Researcher: The target is an alpha/beta fold hydrolase from Actinomycetes, possibly one domain of it: GFLAPNREPDRFSALVLVTPSPCYIDDENYRGGFTRDDIDDLLGSLESNYLGWSSSMAPLIMGNPERPELGEELTASFCRTDPAMAQVFARATFLSDNRADLAAVRVPTLILQCAQDAIAPPEVGAFVHAQIAGSRLVTLDATGHCPQLSAPEATAAAITSFVRAAYR

The starting binder is a nanobody, numbered sequentially along the chain: QVQLQESGGGLVQPGGSLRLSCAASGTTIEDLSLGWYRQAPGKERELVASIIGGILPLYAESVEGRFTISRDNVKNTLYLQMNSLKPEDTAMYYCRDKRTNSWGQGTQVTVSS

Here is the predicted structure of the unmutated complex.
């Protein structure tokens, strides 16, 4: 998912964005992946059928159907989450548009994306990279929206390489 | 202009099955974001099933496990397979494209002994 910016933006730090999306909703010049009404239906399903929503969303998010245990783990994690908190988080996430704020990012930034990601298509990662000056875009040899779970070694290696370069 | 035509409704006994069809014209179905909605007398229109982002089927809790949404890109048609029908499923069923906000005229499903 999209990592939140550092809460203390005035401190010197580095930023790692794992499969980020600043805006999920398409517009005339932007491919976010979803229509507004797609998001409205998704949020409505979350409110009225949280368990069904969780079971449908988790495999899509993980994007590794040959490894069903990943989707099952994520489903279990969703089910342990307070549905009211999940609704607030989901609304804030899926209805947000943070595209204009990307140019203000001034810290060294790593952007990790997967070659195939149903939630954050490659066009989104390319957009984030173009908007954050000096950022590094790395496409992992992985699928899905959660490479930290599906490809933990490759994810960790990319982060370690970035951190070492940033502190040299 | 996108046009949507529903069919397949009718009268069925509880426990029965129906398959609704929504034929799309004016564009290819791959360019649409389609869903099924229903409205029972005296109630607000509600989502039944949708294919989000062209790939994710979502269902209302009341139909989960009984209804299946699908599409056939060759026939340019969206389907709703409805199994184990209950009297509570009685409603006018509508097909909608969320990208253009186009609605069909609806097809009536009545589940009654």
């Amino acid at each position: 998912g999209f990592l939140a910016p550092n809460r203390e933006p005035d401190r010197f730090s580095a930023l790692v964005l794992v499969t980020p999306s600043p805006c999920y909703i398409d517009d005339e010049n932007y491919r976010g992946g979803f229509t507004r009404d797609d998001i409205d239906d998704l949020l409505g399903s979350l409110e009225s059928n949280y368990l069904g929503w969780s079971s449908s969303m988790a495999p899509l998010i993980m994007g590794n159907p040959e490894r069903p245990e990943l989707g099952e783990e994520l489903t279990a994690s969703f089910c342990r989450t307070d549905p009211a908190m999940a609704q607030v988080f989901a609304r804030a996430t899926f209805l947000s548009d943070n595209r204009a704020d990307l140019a203000a990012v001034r810290v060294p930034t790593l952007i990790l994306q997967c070659a195939q990601d149903a939630i954050a298509p490659p066009e989104v990662g390319a957009f984030v990279h173009a908007q954050i000056a000096g950022s590094r875009l790395v496409t992992l040899d992985a699928t899905g929206h959660c490479p930290q779970l599906s490809a933990p070694e490759a994810t960790a290696a990319a982060i370690t390489s970035f951190v070492r370069a940033a502190y040299r | 202009q996108v046009q949507l035509q529903e069919s397949g409704g009718g009268l069925v006994q509880p426990g029965g099955s129906l398959r609704l069809s929504c034929a799309a014209s004016g564009t290819t179905i791959e360019d649409l974001s389609l869903g099924w909605y229903r409205q029972a007398p005296g109630k607000e229109r509600e989502l039944v099933a949708s294919i989000i982002g062209g790939i994710l089927p979502l269902y209302a809790e009341s139909v989960e496990g009984r209804f299946t949404i699908s599409r056939d890109n060759v026939k340019n048609t969206l389907y709703l397979q409805m199994n184990s029908l209950k009297p509570e499923d009685t409603a006018m069923y509508y097909c909608r494209d969320k990208r253009t906000n186009s609605w069909g005229q609806g097809t009536q499903v009545t589940v009654s002994s």

Modeller: All structures and binding outcomes here are computed predictions, not laboratory measurements.

Researcher: Is binding better after Gly53Lys in the binder's CDR2, or not?

Modeller: Better, the prediction says. Glycine only grazes the target's Gly33, Phe34 and Asp38. Lysine lies against Phe34 and hydrogen-bonds to the backbone of target Gly33 and Ala118. Its long chain and terminal amine seem to suit these loops, outweighing a lost hydrogen bond from binder Tyr37 to target Asp41. This mutant becomes the running best.

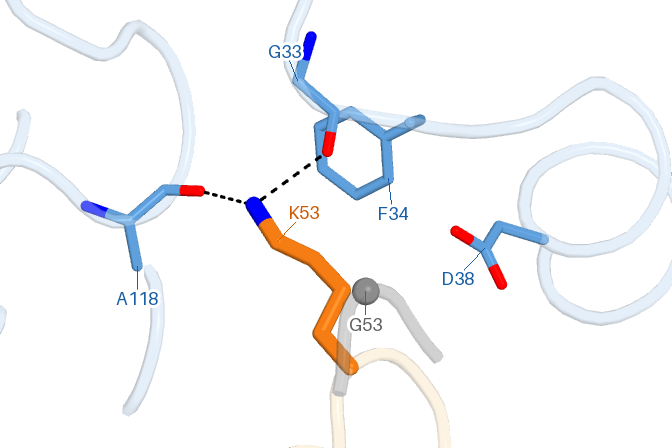
Gly53Lys, with the old side chain gray, the new one orange, and target Gly33, Phe34, Asp38 and Ala118 blue. These views use one predicted model apiece and draw its polar contacts as dashes; the text follows the consensus of the predictions, so the two can differ.

Researcher: Suppose we introduce Ser33Ala in CDR1 and Lys98His in CDR3. What happens to binding?

Modeller: Predicted binding decreases sharply, and the binder has no reliable placement. Ser33 only brushed target Asp37, but Lys98 formed a salt bridge with target Asp41. Histidine is shorter and mostly uncharged, so it is the likelier culprit, though neither mutation appears alone.

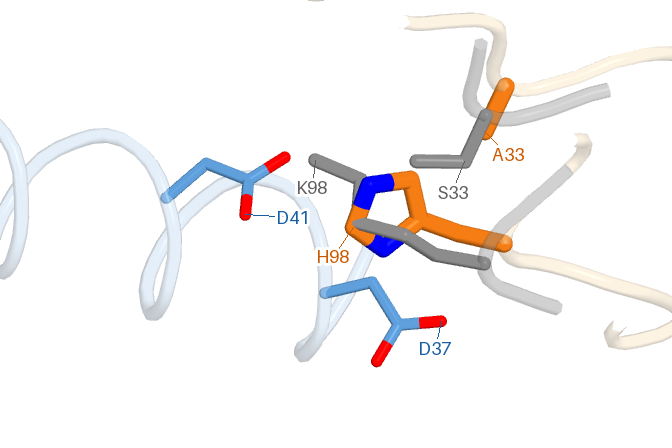
Lys98His and Ser33Ala, with target Asp37 and Asp41.

Researcher: Quick check on Ile52Val in CDR2 with Arg99His in CDR3: gain, loss, or wash?

Modeller: A predicted gain. Ile52 rested on target Asp38, Asp41 and Leu42; the smaller valine keeps Asp38 and Leu42 and trades Asp41 for Phe34. Binder residue 99 hardly meets the target either way, and Lys53 loses its bond to target Ala118. Valine may fit the hydrophobic patch better, but the contacts don't settle it. Both mutations join the running best.

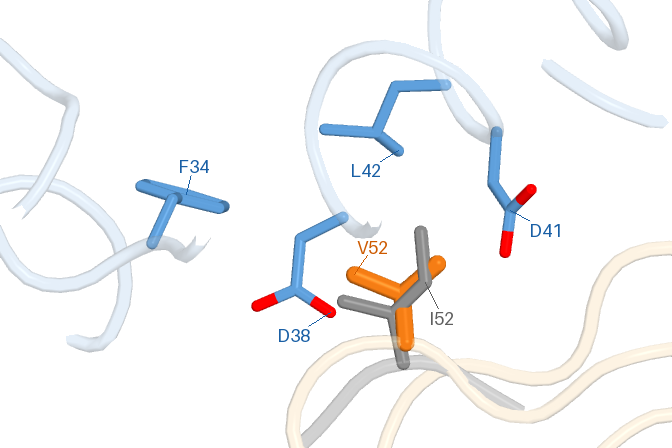
Ile52Val, with target Phe34, Asp38, Asp41 and Leu42.

Researcher: Up, down, or flat: binding after Val52Leu, Leu58Phe in CDR2, and His99Trp?

Modeller: Far down, as modelled. Leu52 reaches target Leu60 but gives up Leu42. Phe58 keeps target Ser45 while losing Asp41 and Leu42. Trp99 finds target Asp26, Phe34 and Thr35, and new salt bridges form elsewhere, yet these don't compensate. The bulkier side chains may unseat CDR2 from the helix carrying Leu42.

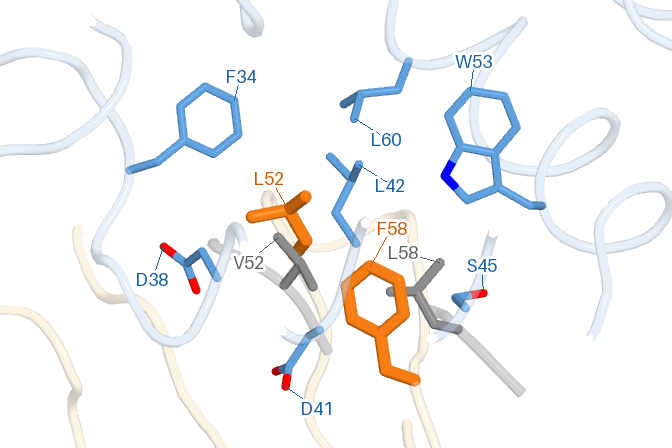
Leu58Phe and Val52Leu, with target Phe34, Asp38, Asp41, Leu42, Ser45, Trp53 and Leu60.

Researcher: Does Val52Lys with Lys53Met improve binding, or not?

Modeller: It doesn't. The prediction is much worse, with no dependable binding arrangement. Lysine brings a charge to where valine met target Phe34 and Leu42, while methionine lacks the amine that can bond to the backbone of target Gly33. Either could be responsible.

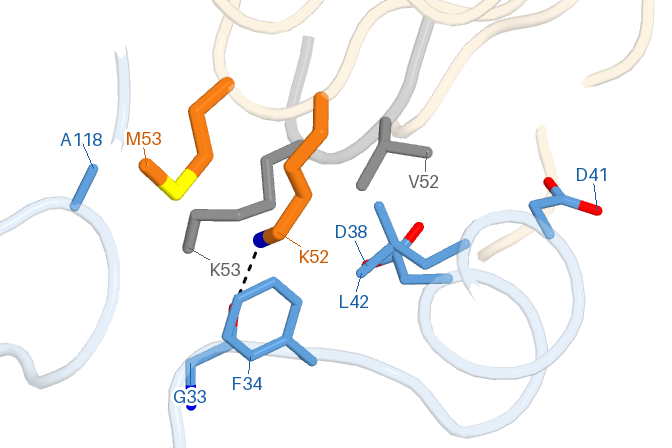
Val52Lys and Lys53Met, with target Gly33, Phe34, Asp38, Asp41, Leu42 and Ala118.

Researcher: What happens if we introduce Ser33Val, Ser50Lys in CDR2, and Val52Ile?

Modeller: Binding is expected to decrease. Lys50 replaces serine's hydrogen bond to target Asp41 with a salt bridge, but Ile52 sits on target Asp38 and Asp41, away from Phe34 and Leu42. Val33 makes no lasting contact. The added charge pair may not repay the lost hydrophobic packing.

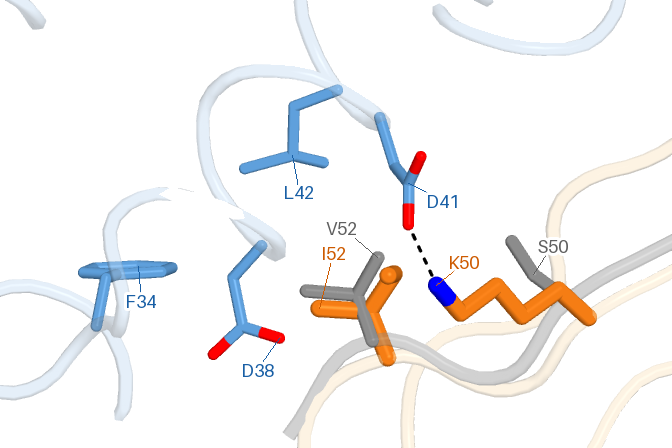
Val52Ile and Ser50Lys, with target Phe34, Asp38, Asp41 and Leu42.

Researcher: Ile55Pro in CDR2: gain, loss, or wash?

Modeller: A loss in the prediction. Isoleucine leaned on target Leu60, whereas proline holds no steady contact, and binder Lys53 regaining target Ala118 doesn't make up for it. Proline also restricts the backbone, which may suit this loop poorly.

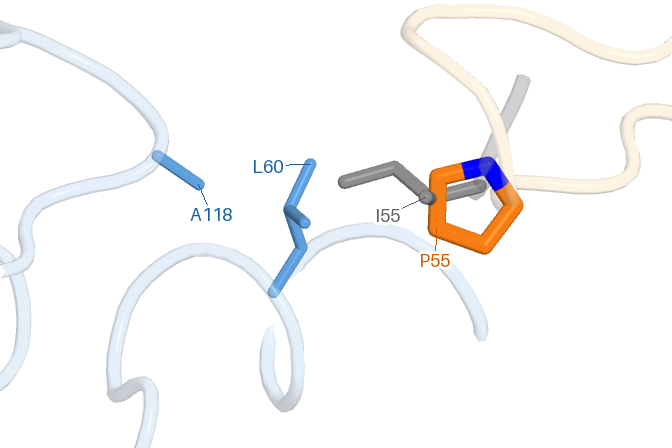
Ile55Pro, with target Leu60 and Ala118.

Researcher: Is binding up, down, or flat after Ser50Gly?

Modeller: Predicted to go down. Serine's hydroxyl hydrogen-bonded to target Asp41, and glycine has no side chain to replace it. As this is the only mutation, that small polar contact appears useful.

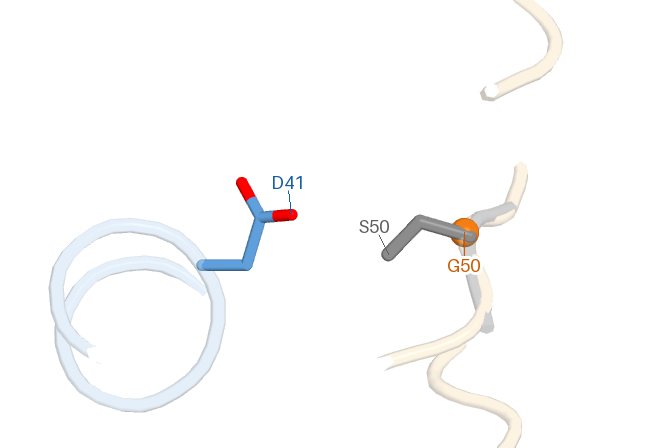
Ser50Gly, with target Asp41.

Researcher: Is binding better with Ser33Tyr plus Leu56Met, Leu58Ile and Tyr59His in CDR2?

Modeller: Better, yes, as computed. Where serine skimmed target Asp37, Tyr33 lies against Asp37 and Asp41 and hydrogen-bonds to Asp41. Leu56 touched target Ser56, Met57 and Leu60; the flexible methionine leaves Ser56 and adds Phe34, Leu42 and Ala118. Ile58 keeps target Asp41 and Ser45 but drops Leu42, and His59 preserves the backbone bond to target Asn49.

Elsewhere, binder Lys53 bonds to target Ala118 again, while Ile55 eases off Leu60. Tyr33 and Met56 look the likeliest contributors, though neither is isolated. All four mutations carry forward in the running best.

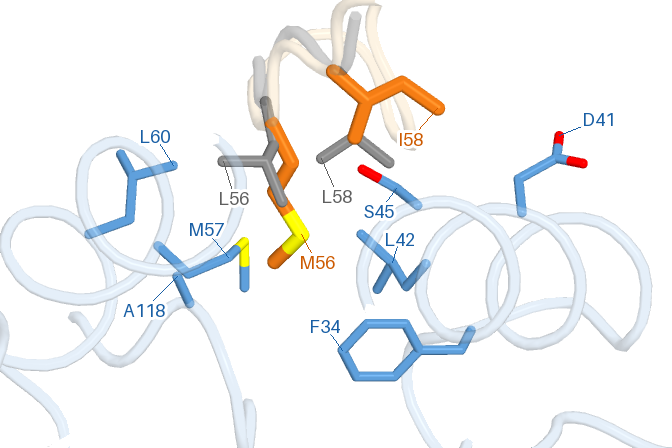
Leu56Met and Leu58Ile, with target Phe34, Asp41, Leu42, Ser45, Met57, Leu60 and Ala118.

Researcher: Say we introduce Val52Thr and Ile55Met. What does binding do?

Modeller: It decreases steeply in the prediction, leaving the binder's position uncertain. Threonine has valine's shape but puts a hydroxyl where valine met target Asp38 and the nonpolar Leu42. Ile55 was by now only grazing the target, so I suspect the threonine more.

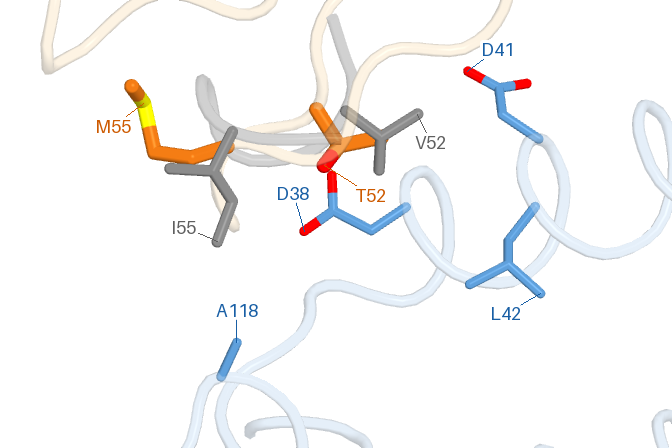
Val52Thr and Ile55Met, with target Asp38, Asp41, Leu42 and Ala118.

Researcher: Sanity check on Tyr33Glu, Met56Gly and Lys98Ala: gain, loss, or wash?

Modeller: A large predicted loss, with no trustworthy complex. Glutamate brings negative charge to where tyrosine met target Asp37 and Asp41. Glycine removes methionine's hydrophobic packing, and alanine removes the salt bridge to Asp41. Any of these could do harm.

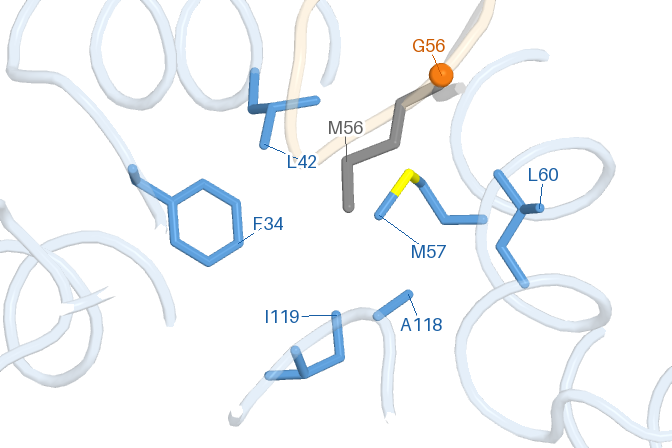
Met56Gly laid onto the earlier design's pose, with target Phe34, Leu42, Met57, Leu60, Ala118 and Ile119.

Researcher: Up, down, or flat after Tyr33Pro, Val52Thr, Ile55Leu and Ile58Val?

Modeller: Well down, by the prediction, and again the binder finds no convincing seat. Proline cannot supply tyrosine's hydrogen bond to target Asp41, threonine brings polarity toward target Leu42, and valine offers less surface to Asp41 and Ser45. Residue 55 had little contact to lose. Both mutants with Val52Thr fare badly, which is suggestive but not proof.

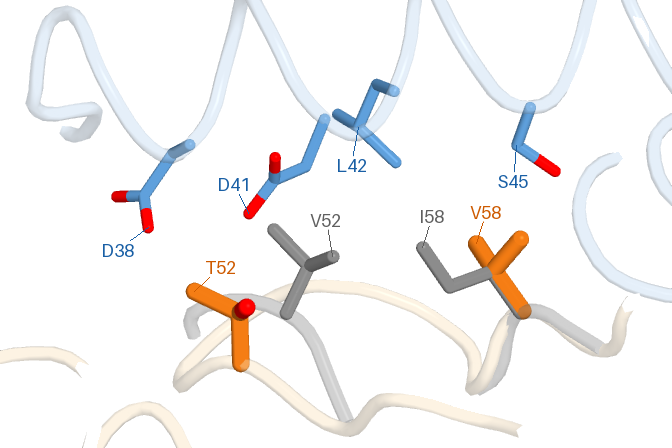
Val52Thr and Ile58Val laid onto the earlier design's pose, with target Asp38, Asp41, Leu42 and Ser45.

Researcher: Is binding better after Tyr33Gly, Ile55Phe and Ile58Phe, or not?

Modeller: No, it's predicted to be far worse. Gly33 loses tyrosine's hold on target Asp37 and Asp41. Phe55 meets target Ala118, while Phe58 leaves Asp41 and reaches target Leu42, Trp53 and Met57. The binder shifts, and its Lys53 loses the bond to Ala118. The rings may gain their contacts by displacing the loop, though losing tyrosine could matter as much.

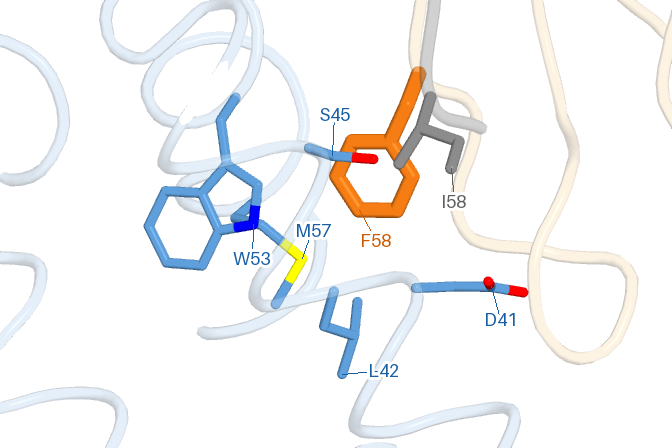
Ile58Phe, with target Asp41, Leu42, Ser45, Trp53 and Met57.

Researcher: And if we introduce Ile55Leu with Pro57Asn in CDR2?

Modeller: Predicted binding stays about level. Leucine, like isoleucine, just brushes target Leu60 and Ala118. Asn57 loses the backbone hydrogen bond that Pro57 made with target Ser56, at little apparent cost. These positions seem to allow some variation, but the running best is unchanged.

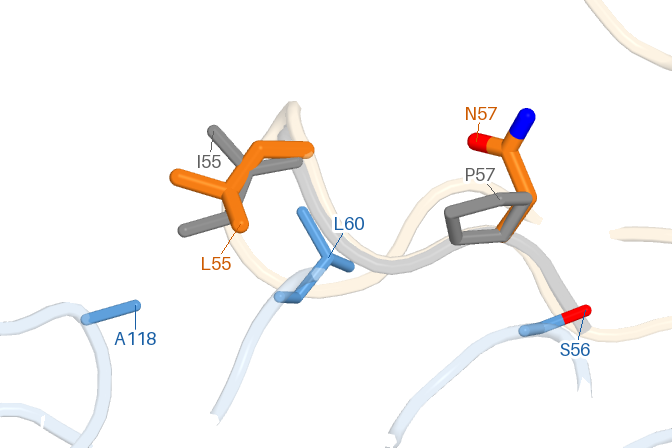
Ile55Leu and Pro57Asn, with target Ser56, Leu60 and Ala118.

Researcher: Gain, loss, or wash for Lys53Arg with Lys98Arg and Asn101Gly in CDR3?

Modeller: A computed gain. Arg53 keeps lysine's bonds to the backbone of target Gly33 and Ala118, still lies on Phe34 and Asp38, and now also rests against Gly33. Lys98 formed a salt bridge with target Asp41 only; Arg98 bridges both Asp37 and Asp41. Arginine's broad charged tip plausibly suits both sites, though the credit can't be divided. Binder residue 101 stays off the target. This mutant is the new running best.

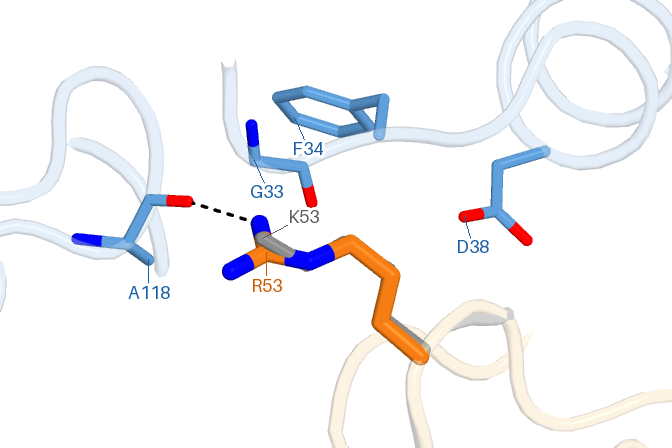
Lys53Arg, with target Gly33, Phe34, Asp38 and Ala118.

Researcher: Binding after His59Asp: up, down, or flat?

Modeller: Sharply down in the prediction. Aspartate keeps the backbone bond to target Asn49 and even adds a hydrogen bond to it. However, the binder's framework Glu64 loses its own bond to Asn49 and its contact with target Gly52. Tyrosine and histidine both allowed Glu64 to bond there, so the new negative charge may be repelling it.

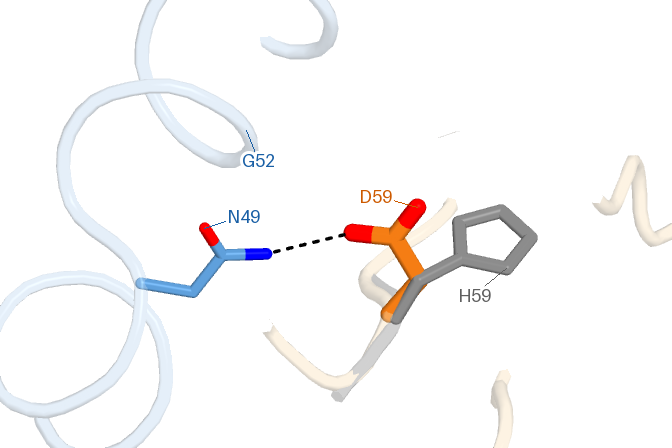
His59Asp, with target Asn49 and Gly52.

Researcher: Which design is best overall?

Modeller: The one carrying Ser33Tyr, Ile52Val, Gly53Arg, Leu56Met, Leu58Ile, Tyr59His, Lys98Arg, Arg99His and Asn101Gly. It is predicted to bind far better than the start, with a confidently modelled interface.

Its sequence is: QVQLQESGGGLVQPGGSLRLSCAASGTTIEDLYLGWYRQAPGKERELVASIVRGIMPIHAESVEGRFTISRDNVKNTLYLQMNSLKPEDTAMYYCRDRHTGSWGQGTQVTVSS

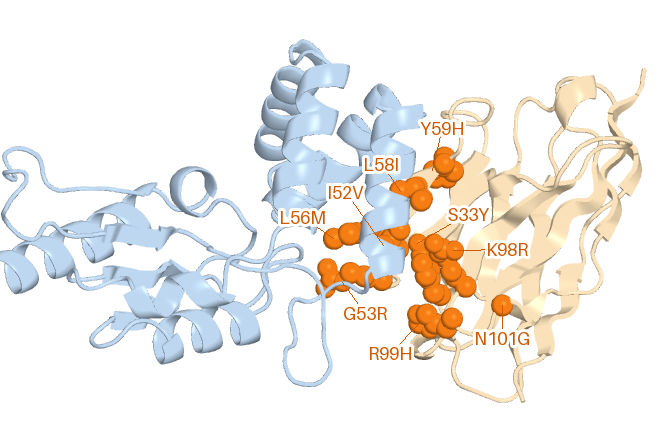
The whole final complex, with the target pale blue, the binder pale orange, and side chains that differ from the start as orange spheres.

Researcher: So what does this target want from a binder?

Modeller: Against the target's acidic Asp37 and Asp41, the predictions favor positive charge and hydrogen-bond donors: arginine at binder position 98 and tyrosine at 33. Serine at 50 is worth keeping, although its bond is not evident in the final complex. Position 53 favors a long, basic side chain that lies along target Phe34 and reaches the backbone of Gly33 and Ala118.

For the hydrophobic patch around target Phe34, Leu42, Met57 and Leu60, they favor compact valine at binder position 52 and flexible methionine at 56, with an aliphatic residue at 58 along the neighboring helix surface. Near target Asn49, they favor histidine or tyrosine at 59, leaving binder Glu61 and Glu64 in contact.

Single mutations argue against glycine at 50, proline at 55 and aspartate at 59. Less certainly, since they come in combinations, the predictions disfavor polar residues at 52, phenylalanine at 58, and losing the positive charge at 53 or 98. An added contact is no guarantee of a gain when it costs the neighboring residues theirs.